Interviewer: The target is an ANTAR domain-containing protein from Mycobacterium sp. IEC1808: METAHPRPDWPADSGVWQATGIIMNRFDLDSEHALDVLRRMSQRCMRPMWRVAEEVIRHNDPVRAFQRLEEDGLGPG

The starting nanobody, numbered sequentially along its chain, is: QVQLQESGGGLVQSGGSLRLSCAASRNIASFNIIGWYRQAPGNQRELVASIDSDGRADYVDSVKGRFTISRDIAENTVYLQMNSLNPEDTAVYYCKGRKQVLGTSSDYWGKGTQVTVSS

Predicted complex (target, then binder):
Amino acid sequence: METAHPRPDWPADSGVWQATGIIMNRFDLDSEHALDVLRRMSQRCMRPMWRVAEEVIRHNDPVRAFQRLEEDGLGPG
Amino acid sequence: QVQLQESGGGLVQSGGSLRLSCAASRNIASFNIIGWYRQAPGNQRELVASIDSDGRADYVDSVKGRFTISRDIAENTVYLQMNSLNPEDTAVYYCKGRKQVLGTSSDYWGKGTQVTVSS
């Protein structure tokens, strides 16, 4: 592959690229650092990168996505 | 307080299967999310699969279709069924649980179990 990013072979994989772009714009980061942000969110939320990417795209905002993923894992008490 | 203990690791030939177990010392349903991580030599520990309190399972692409995470609340155990193993799956596998109570988050890690896949 000619790029540093995983090549998508499903819609979820293409979502990683789109989410990376949103993160680049939000935090003024290059693609390498933005991908690292997504990876760290994935590790912290205990959700795969494709799942985190879906939320970043849905909210057009990685901060809101992170909050929602942490809240979605919550049960009462 | 709560302790997690992994078991079921070992040496297996490529194409083989293993089932990992993560036993909780008490009420596994109290975790908001439980997952399996793995760490190969020289690499960072990475998420493999997770299961949340609603029973929803998520997988990283590299194991999707080959690994299945499940839980047995009565036995306080989470399982990782690993099929079609290949040498790239060789790693120490760790169980992690996360509880969130009153806005405070606590992580619990097991000690890890070695999985070695030979060609």

Designer: Every structure and effect here is a prediction, with no binding measurements behind it.

Interviewer: Does Arg98Gln/Gln100Ile, in the binder's CDR3, bring about stronger binding than the starting design's?

Designer: No, predicted binding weakens. Arg98 hydrogen-bonds to the backbone of the target's Arg44, close to its positive charge, and forms a salt bridge with Glu70. Gln100 rests against the target's Leu74. The mutant has no reliable pose, and neither mutation can be singled out.

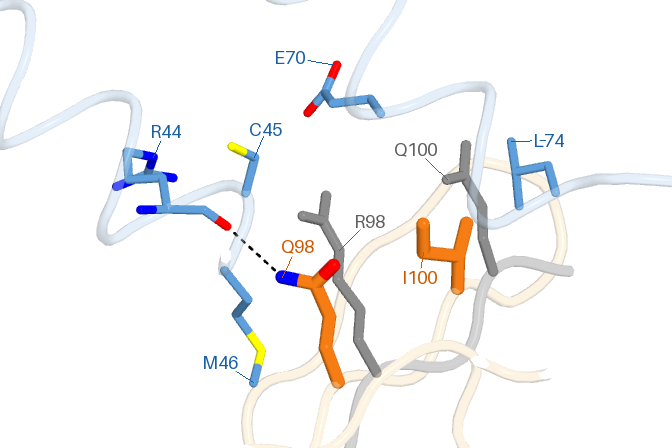
Arg98Gln/Gln100Ile near the target's Arg44, Glu70 and Leu74, with old side chains gray, new ones orange and target residues blue. In every panel, a dashed line is a polar contact in that particular model; the text follows the consensus of the predictions, so the two can differ.

Interviewer: Were the binder to carry Asp58Leu/Arg98Ile, how would it fare?

Designer: Likely worse than the start. Asp58, in CDR2, forms salt bridges with the target's Arg47 and Arg51 and touches Pro48. No dependable pose emerges, perhaps because hydrocarbon side chains can replace neither those bridges nor the polar contacts of Arg98.

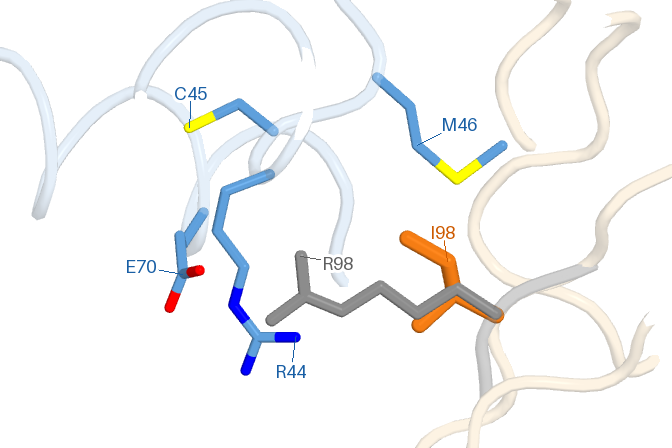
Arg98Ile, overlaid on the earlier pose, near the target's Arg44, Met46 and Glu70.

Interviewer: Does Lys96Arg/Gln100Lys improve binding, or is it a liability?

Designer: It improves predicted binding, and this mutant becomes the current lead. In CDR3, Arg96 keeps the lysine's contact with the target's Met46 and adds a hydrogen bond to the Gln43 backbone. Lys100 gives up Leu74 and only grazes the target's Glu70 and Glu71, while the binder's Ser50 settles against Met46. Arginine's longer reach may explain the gain, though it isn't tested alone.

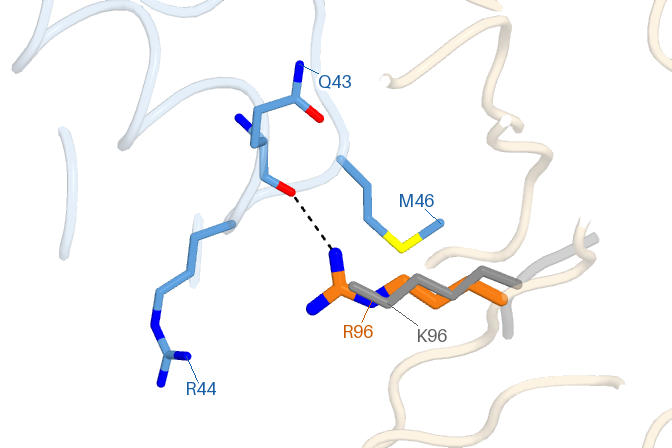
Lys96Arg beside the target's Gln43, Arg44 and Met46.

Interviewer: Does Asp58Met/Arg98Asp give stronger binding than the current lead?

Designer: No, modelled binding weakens sharply, leaving no trustworthy pose. Methionine cannot keep Asp58's salt bridge to the target's Arg51, and an acid replaces the arginine that pairs with the target's Glu70. Either change could be responsible.

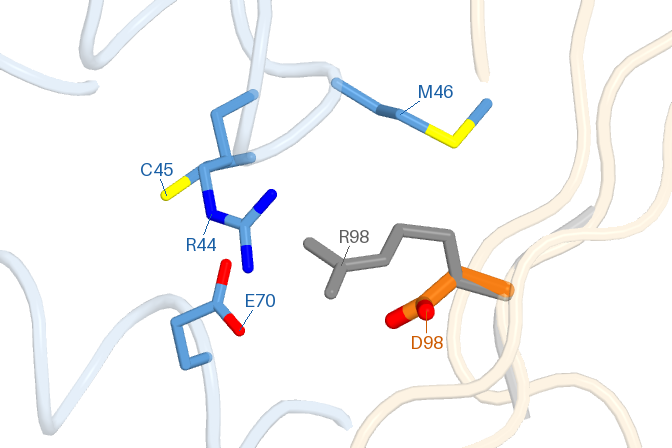
Arg98Asp, overlaid on the earlier pose, near the target's Arg44, Met46 and Glu70.

Interviewer: How would the binder fare with Gly35Ile/Asp54Val?

Designer: Likely far worse than the current lead, with its placement uncertain. Gly35, in CDR1, just brushes the target's Met46, and Asp54, in CDR2, has no lasting contact. Isoleucine might crowd Met46, but such sparse contacts don't settle the cause.

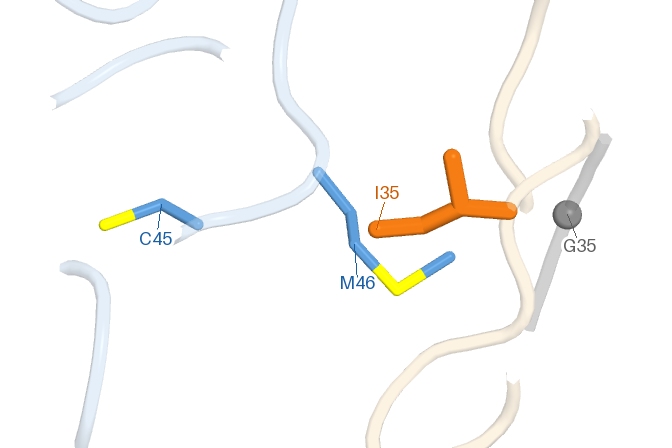
Gly35Ile, overlaid on the earlier pose, near the target's Cys45 and Met46.

Interviewer: Is Ser50Ile on its own an improvement or a liability?

Designer: It's a major liability in the predictions. Ser50, in CDR2, sits against the target's Met46 and hydrogen-bonds to its backbone. Isoleucine has no hydroxyl and takes more room, and the mutant finds no convincing pose. I infer that this spot suits a small hydrogen-bond donor.

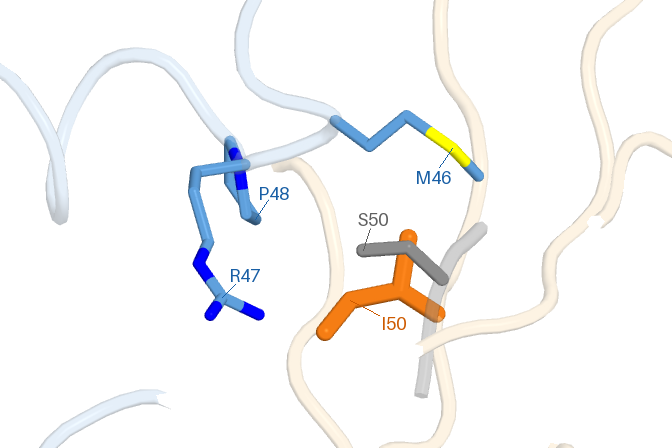
Ser50Ile beside the target's Met46, Arg47 and Pro48.

Interviewer: Does Ile33Gln/Arg56Val strengthen binding?

Designer: No, it is computed to bind more weakly, with no settled pose. Ile33, in CDR1, lies against the target's Met46 and Arg47. Arg56, in CDR2, leans on the target's Arg51 despite their shared charge. Any relief from that repulsion may be outweighed by lost packing at either position.

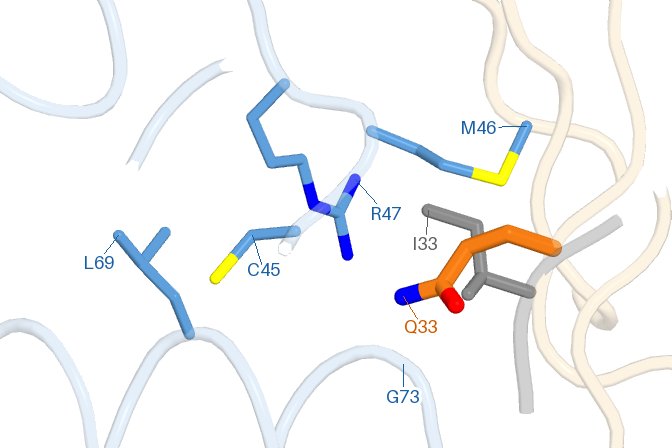
Ile33Gln near the target's Met46, Arg47 and Gly73.

Interviewer: Were the binder to carry Asn32Asp/Asp58Arg, how would it compare?

Designer: Likely far worse than the current lead, and it can't be placed reliably. Asn32, in CDR1, has no regular partner, whereas Asp58 pairs with the target's Arg51. Putting a positive charge beside the target's arginines is the natural suspect, though the pairing prevents proof.

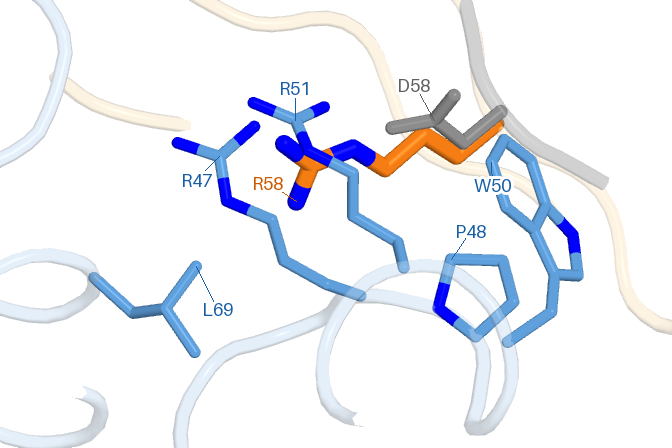
Asp58Arg, overlaid on the earlier pose, near the target's Arg47, Pro48 and Arg51.

Interviewer: Does Arg98Gln alone help or hurt?

Designer: It helps predicted binding and joins the current lead. Glutamine keeps the hydrogen bond to the target's Arg44 backbone and the contact with Met46, without bringing a positive charge near Arg44. That relief seems to outweigh losing the Glu70 salt bridge, the binder's Leu47 backbone bond to Gln43, and Ser50's packing on Met46. The first mutant also carries Gln98, but with Lys96 and Ile100, so context apparently matters.

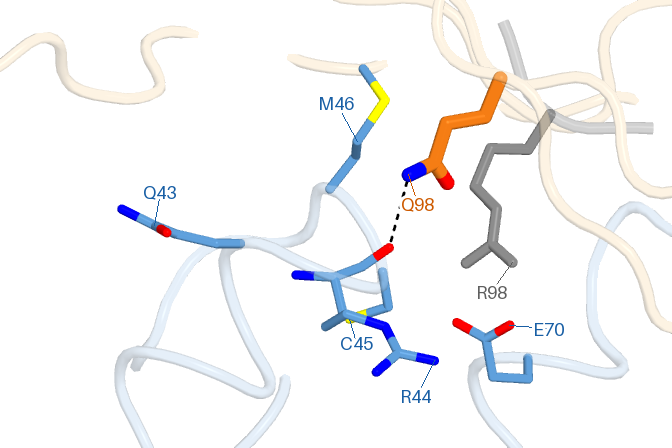
Arg98Gln among the target's Arg44, Met46 and Glu70.

Interviewer: Does Ser50Asn/Asp58Glu bring about stronger binding than this new lead?

Designer: No, predicted binding falls steeply and no credible pose remains. Both mutations look conservative but add bulk. Ser50's bond to the target's Met46 backbone and Asp58's bridges to Arg47 and Arg51 may depend on short side chains, though I can't divide the blame.

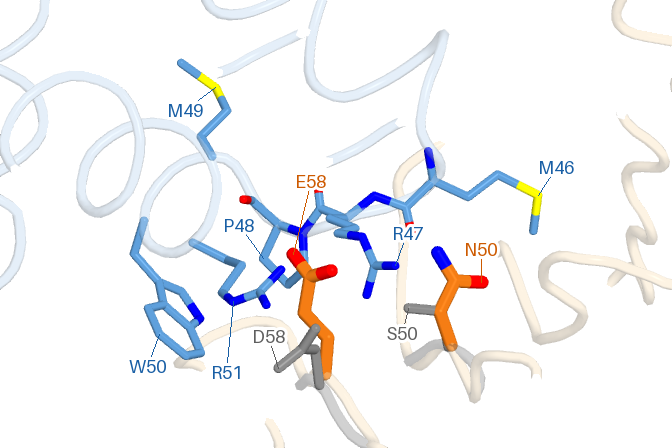
Ser50Asn/Asp58Glu, overlaid on the earlier pose, near the target's Met46, Arg47 and Arg51.

Interviewer: How would Tyr59Trp fare against the target?

Designer: Likely worse than the current lead. This CDR2 position hydrogen-bonds to the target's Trp50 through its own backbone, so either residue makes the bond. The larger ring gains no contact, and the binder's Arg56 stops packing against the target's Arg51, which may reflect a small shift in the loop.

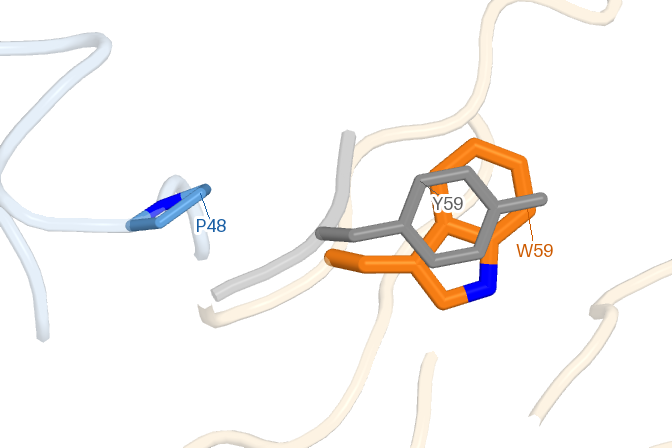
Tyr59Trp near the target's Pro48.

Interviewer: Does Ile33Leu/Arg96Leu improve binding, or is it a liability?

Designer: It's a serious predicted liability, with no clear pose. Both original residues touch the target's Met46, and Arg96 also bonds to the Gln43 backbone, which a leucine side chain cannot do. Hydrophobic character alone seems insufficient here, with either shape or that hydrogen bond mattering too.

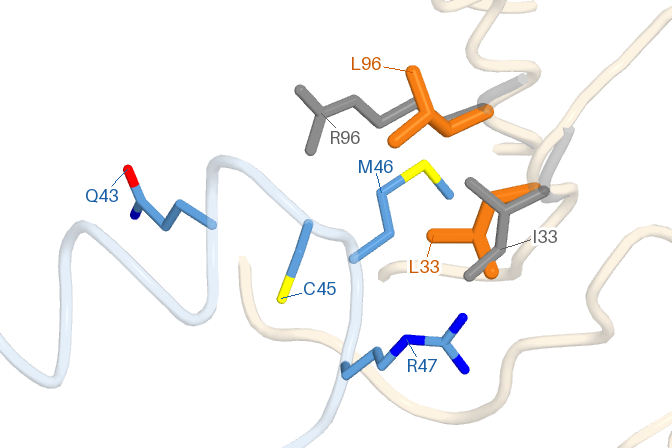
Ile33Leu/Arg96Leu, overlaid on the earlier pose, near the target's Gln43, Met46 and Arg47.

Interviewer: Does Ile28Leu/Lys100Leu make binding stronger?

Designer: No, modelled binding weakens. Position 28, in CDR1, has no steady contact either way. In the current lead, Lys100 forms a salt bridge with the target's Glu70 and lies against Leu74. Leucine keeps only the Leu74 contact, so the missing charge is the likelier cause.

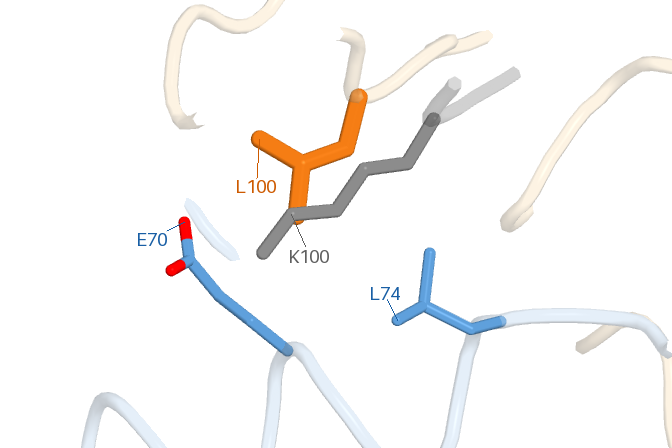
Lys100Leu beside the target's Glu70 and Leu74.

Interviewer: Were the binder to carry Ile34Val/Asp52Leu, how would it do?

Designer: Likely far better, and it becomes the current lead. Position 34, in CDR1, only skims the target's Met46 before and after. In CDR2, Asp52's salt bridge with the target's Arg47 gives way to Leu52 resting against Asp72. The binder's Arg56 leaves the target's Arg51 and forms a salt bridge with Asp72, although it now lies near Arg47. Removing an acid near Asp72 plausibly permits this arrangement, but Val34 may contribute too.

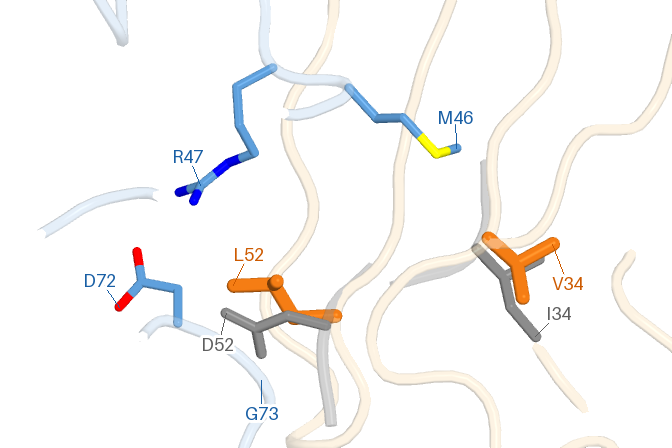
Ile34Val/Asp52Leu near the target's Met46, Arg47 and Asp72.

Interviewer: Is Val34Arg/Asp58Glu a gain or a liability?

Designer: A large liability, by prediction, and the pose becomes uncertain. Val34 hardly reaches the target, and this position usually faces the nanobody's core, where arginine would fit poorly. Glutamate could also disturb Asp58's fit against the target's Arg47, Pro48 and Arg51.

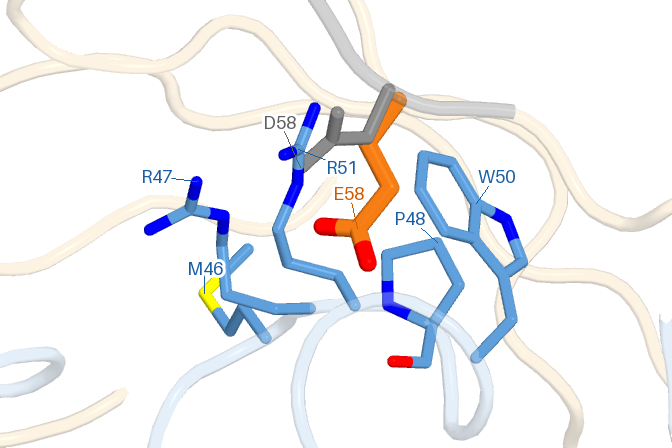
Asp58Glu, overlaid on the earlier pose, near the target's Arg47, Pro48 and Arg51.

Interviewer: Does Ser50Tyr/Lys100Phe bind more strongly than the current lead?

Designer: No, it is expected to bind much more weakly, and has no reliable pose. Tyrosine is probably too large for Ser50's place at the target's Met46 backbone. Phenylalanine can make neither Lys100's salt bridge with the target's Glu70 nor its hydrogen bond to that residue's backbone. Both could contribute.

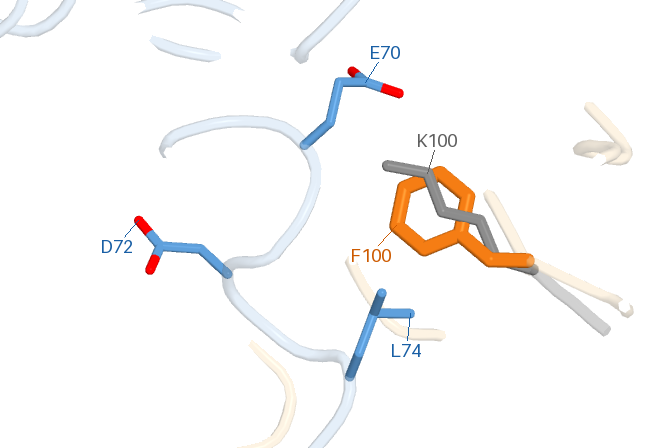
Lys100Phe, overlaid on the earlier pose, near the target's Glu70, Asp72 and Leu74.

Interviewer: How would the binder fare with Arg56Ile/Asp58Glu?

Designer: Likely far worse than the current lead, again without a dependable pose. Isoleucine cannot keep Arg56's salt bridge to the target's Asp72, and glutamate lengthens the acid facing Arg47 and Arg51. Every mutant with Glu58 fares badly, but each carries another mutation.

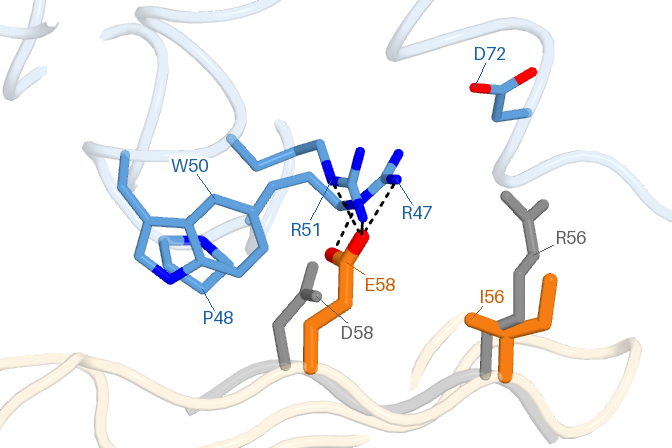
Arg56Ile/Asp58Glu near the target's Arg47, Arg51 and Asp72.

Interviewer: Does Thr104Ser improve binding, or is it a liability?

Designer: Neither; it's predicted to be about neutral, so the current lead stays. This CDR3 position has no lasting target contact with either residue, so dropping a methyl group probably changes little.

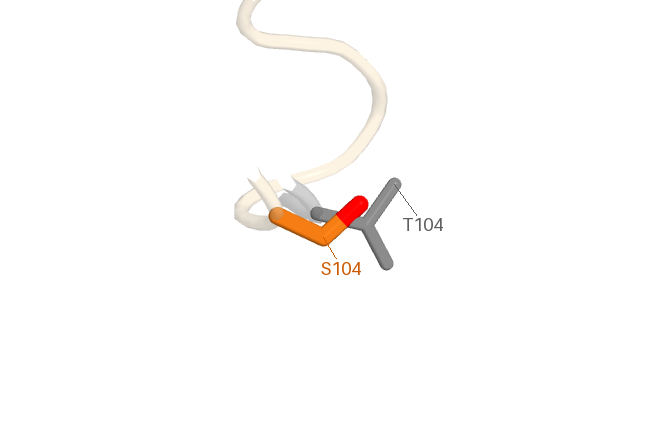
Thr104Ser, with no target residue close enough to be drawn.

Interviewer: Which design comes out best overall?

Designer: The one carrying Ile34Val/Asp52Leu/Lys96Arg/Arg98Gln/Gln100Lys. It has a confidently modelled interface and is predicted to bind far better than the start.

Its sequence is: QVQLQESGGGLVQSGGSLRLSCAASRNIASFNIVGWYRQAPGNQRELVASILSDGRADYVDSVKGRFTISRDIAENTVYLQMNSLNPEDTAVYYCRGQKKVLGTSSDYWGKGTQVTVSS

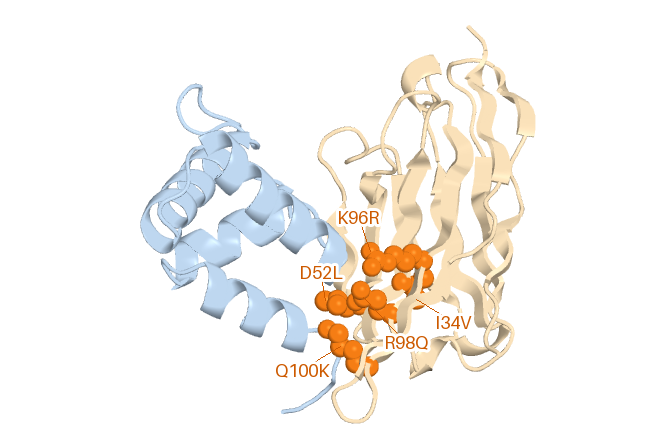
The final complex, with the target pale blue, the binder pale orange and side chains that differ from the start as orange spheres.

Interviewer: What does this target want from a binder?

Designer: The predictions favor a close fit around the target's Met46, supplied by the binder's Ile33, Tyr37, Arg96 and Gln98, with framework residues Leu47 and Val60 against Pro48. They also favor hydrogen bonds to the target's backbone: a small serine at 50 for Met46, arginine at 96 for Gln43, and an uncharged glutamine at 98 for Arg44.

Around that centre, they favor matched charges: aspartate at 58 for the target's Arg47 and Arg51, arginine at 56 for Asp72, and lysine at 100 for Glu70. Leucine at 52, together with valine at 34, is preferred even at the cost of a salt bridge.

They disfavor extra bulk at 50 and tryptophan at 59. On the weaker evidence of paired mutations, they also argue against replacing Asp58 or Ile33, putting large residues at 34 or 35, and swapping the basic side chains at 56, 96 and 100 for hydrophobic ones.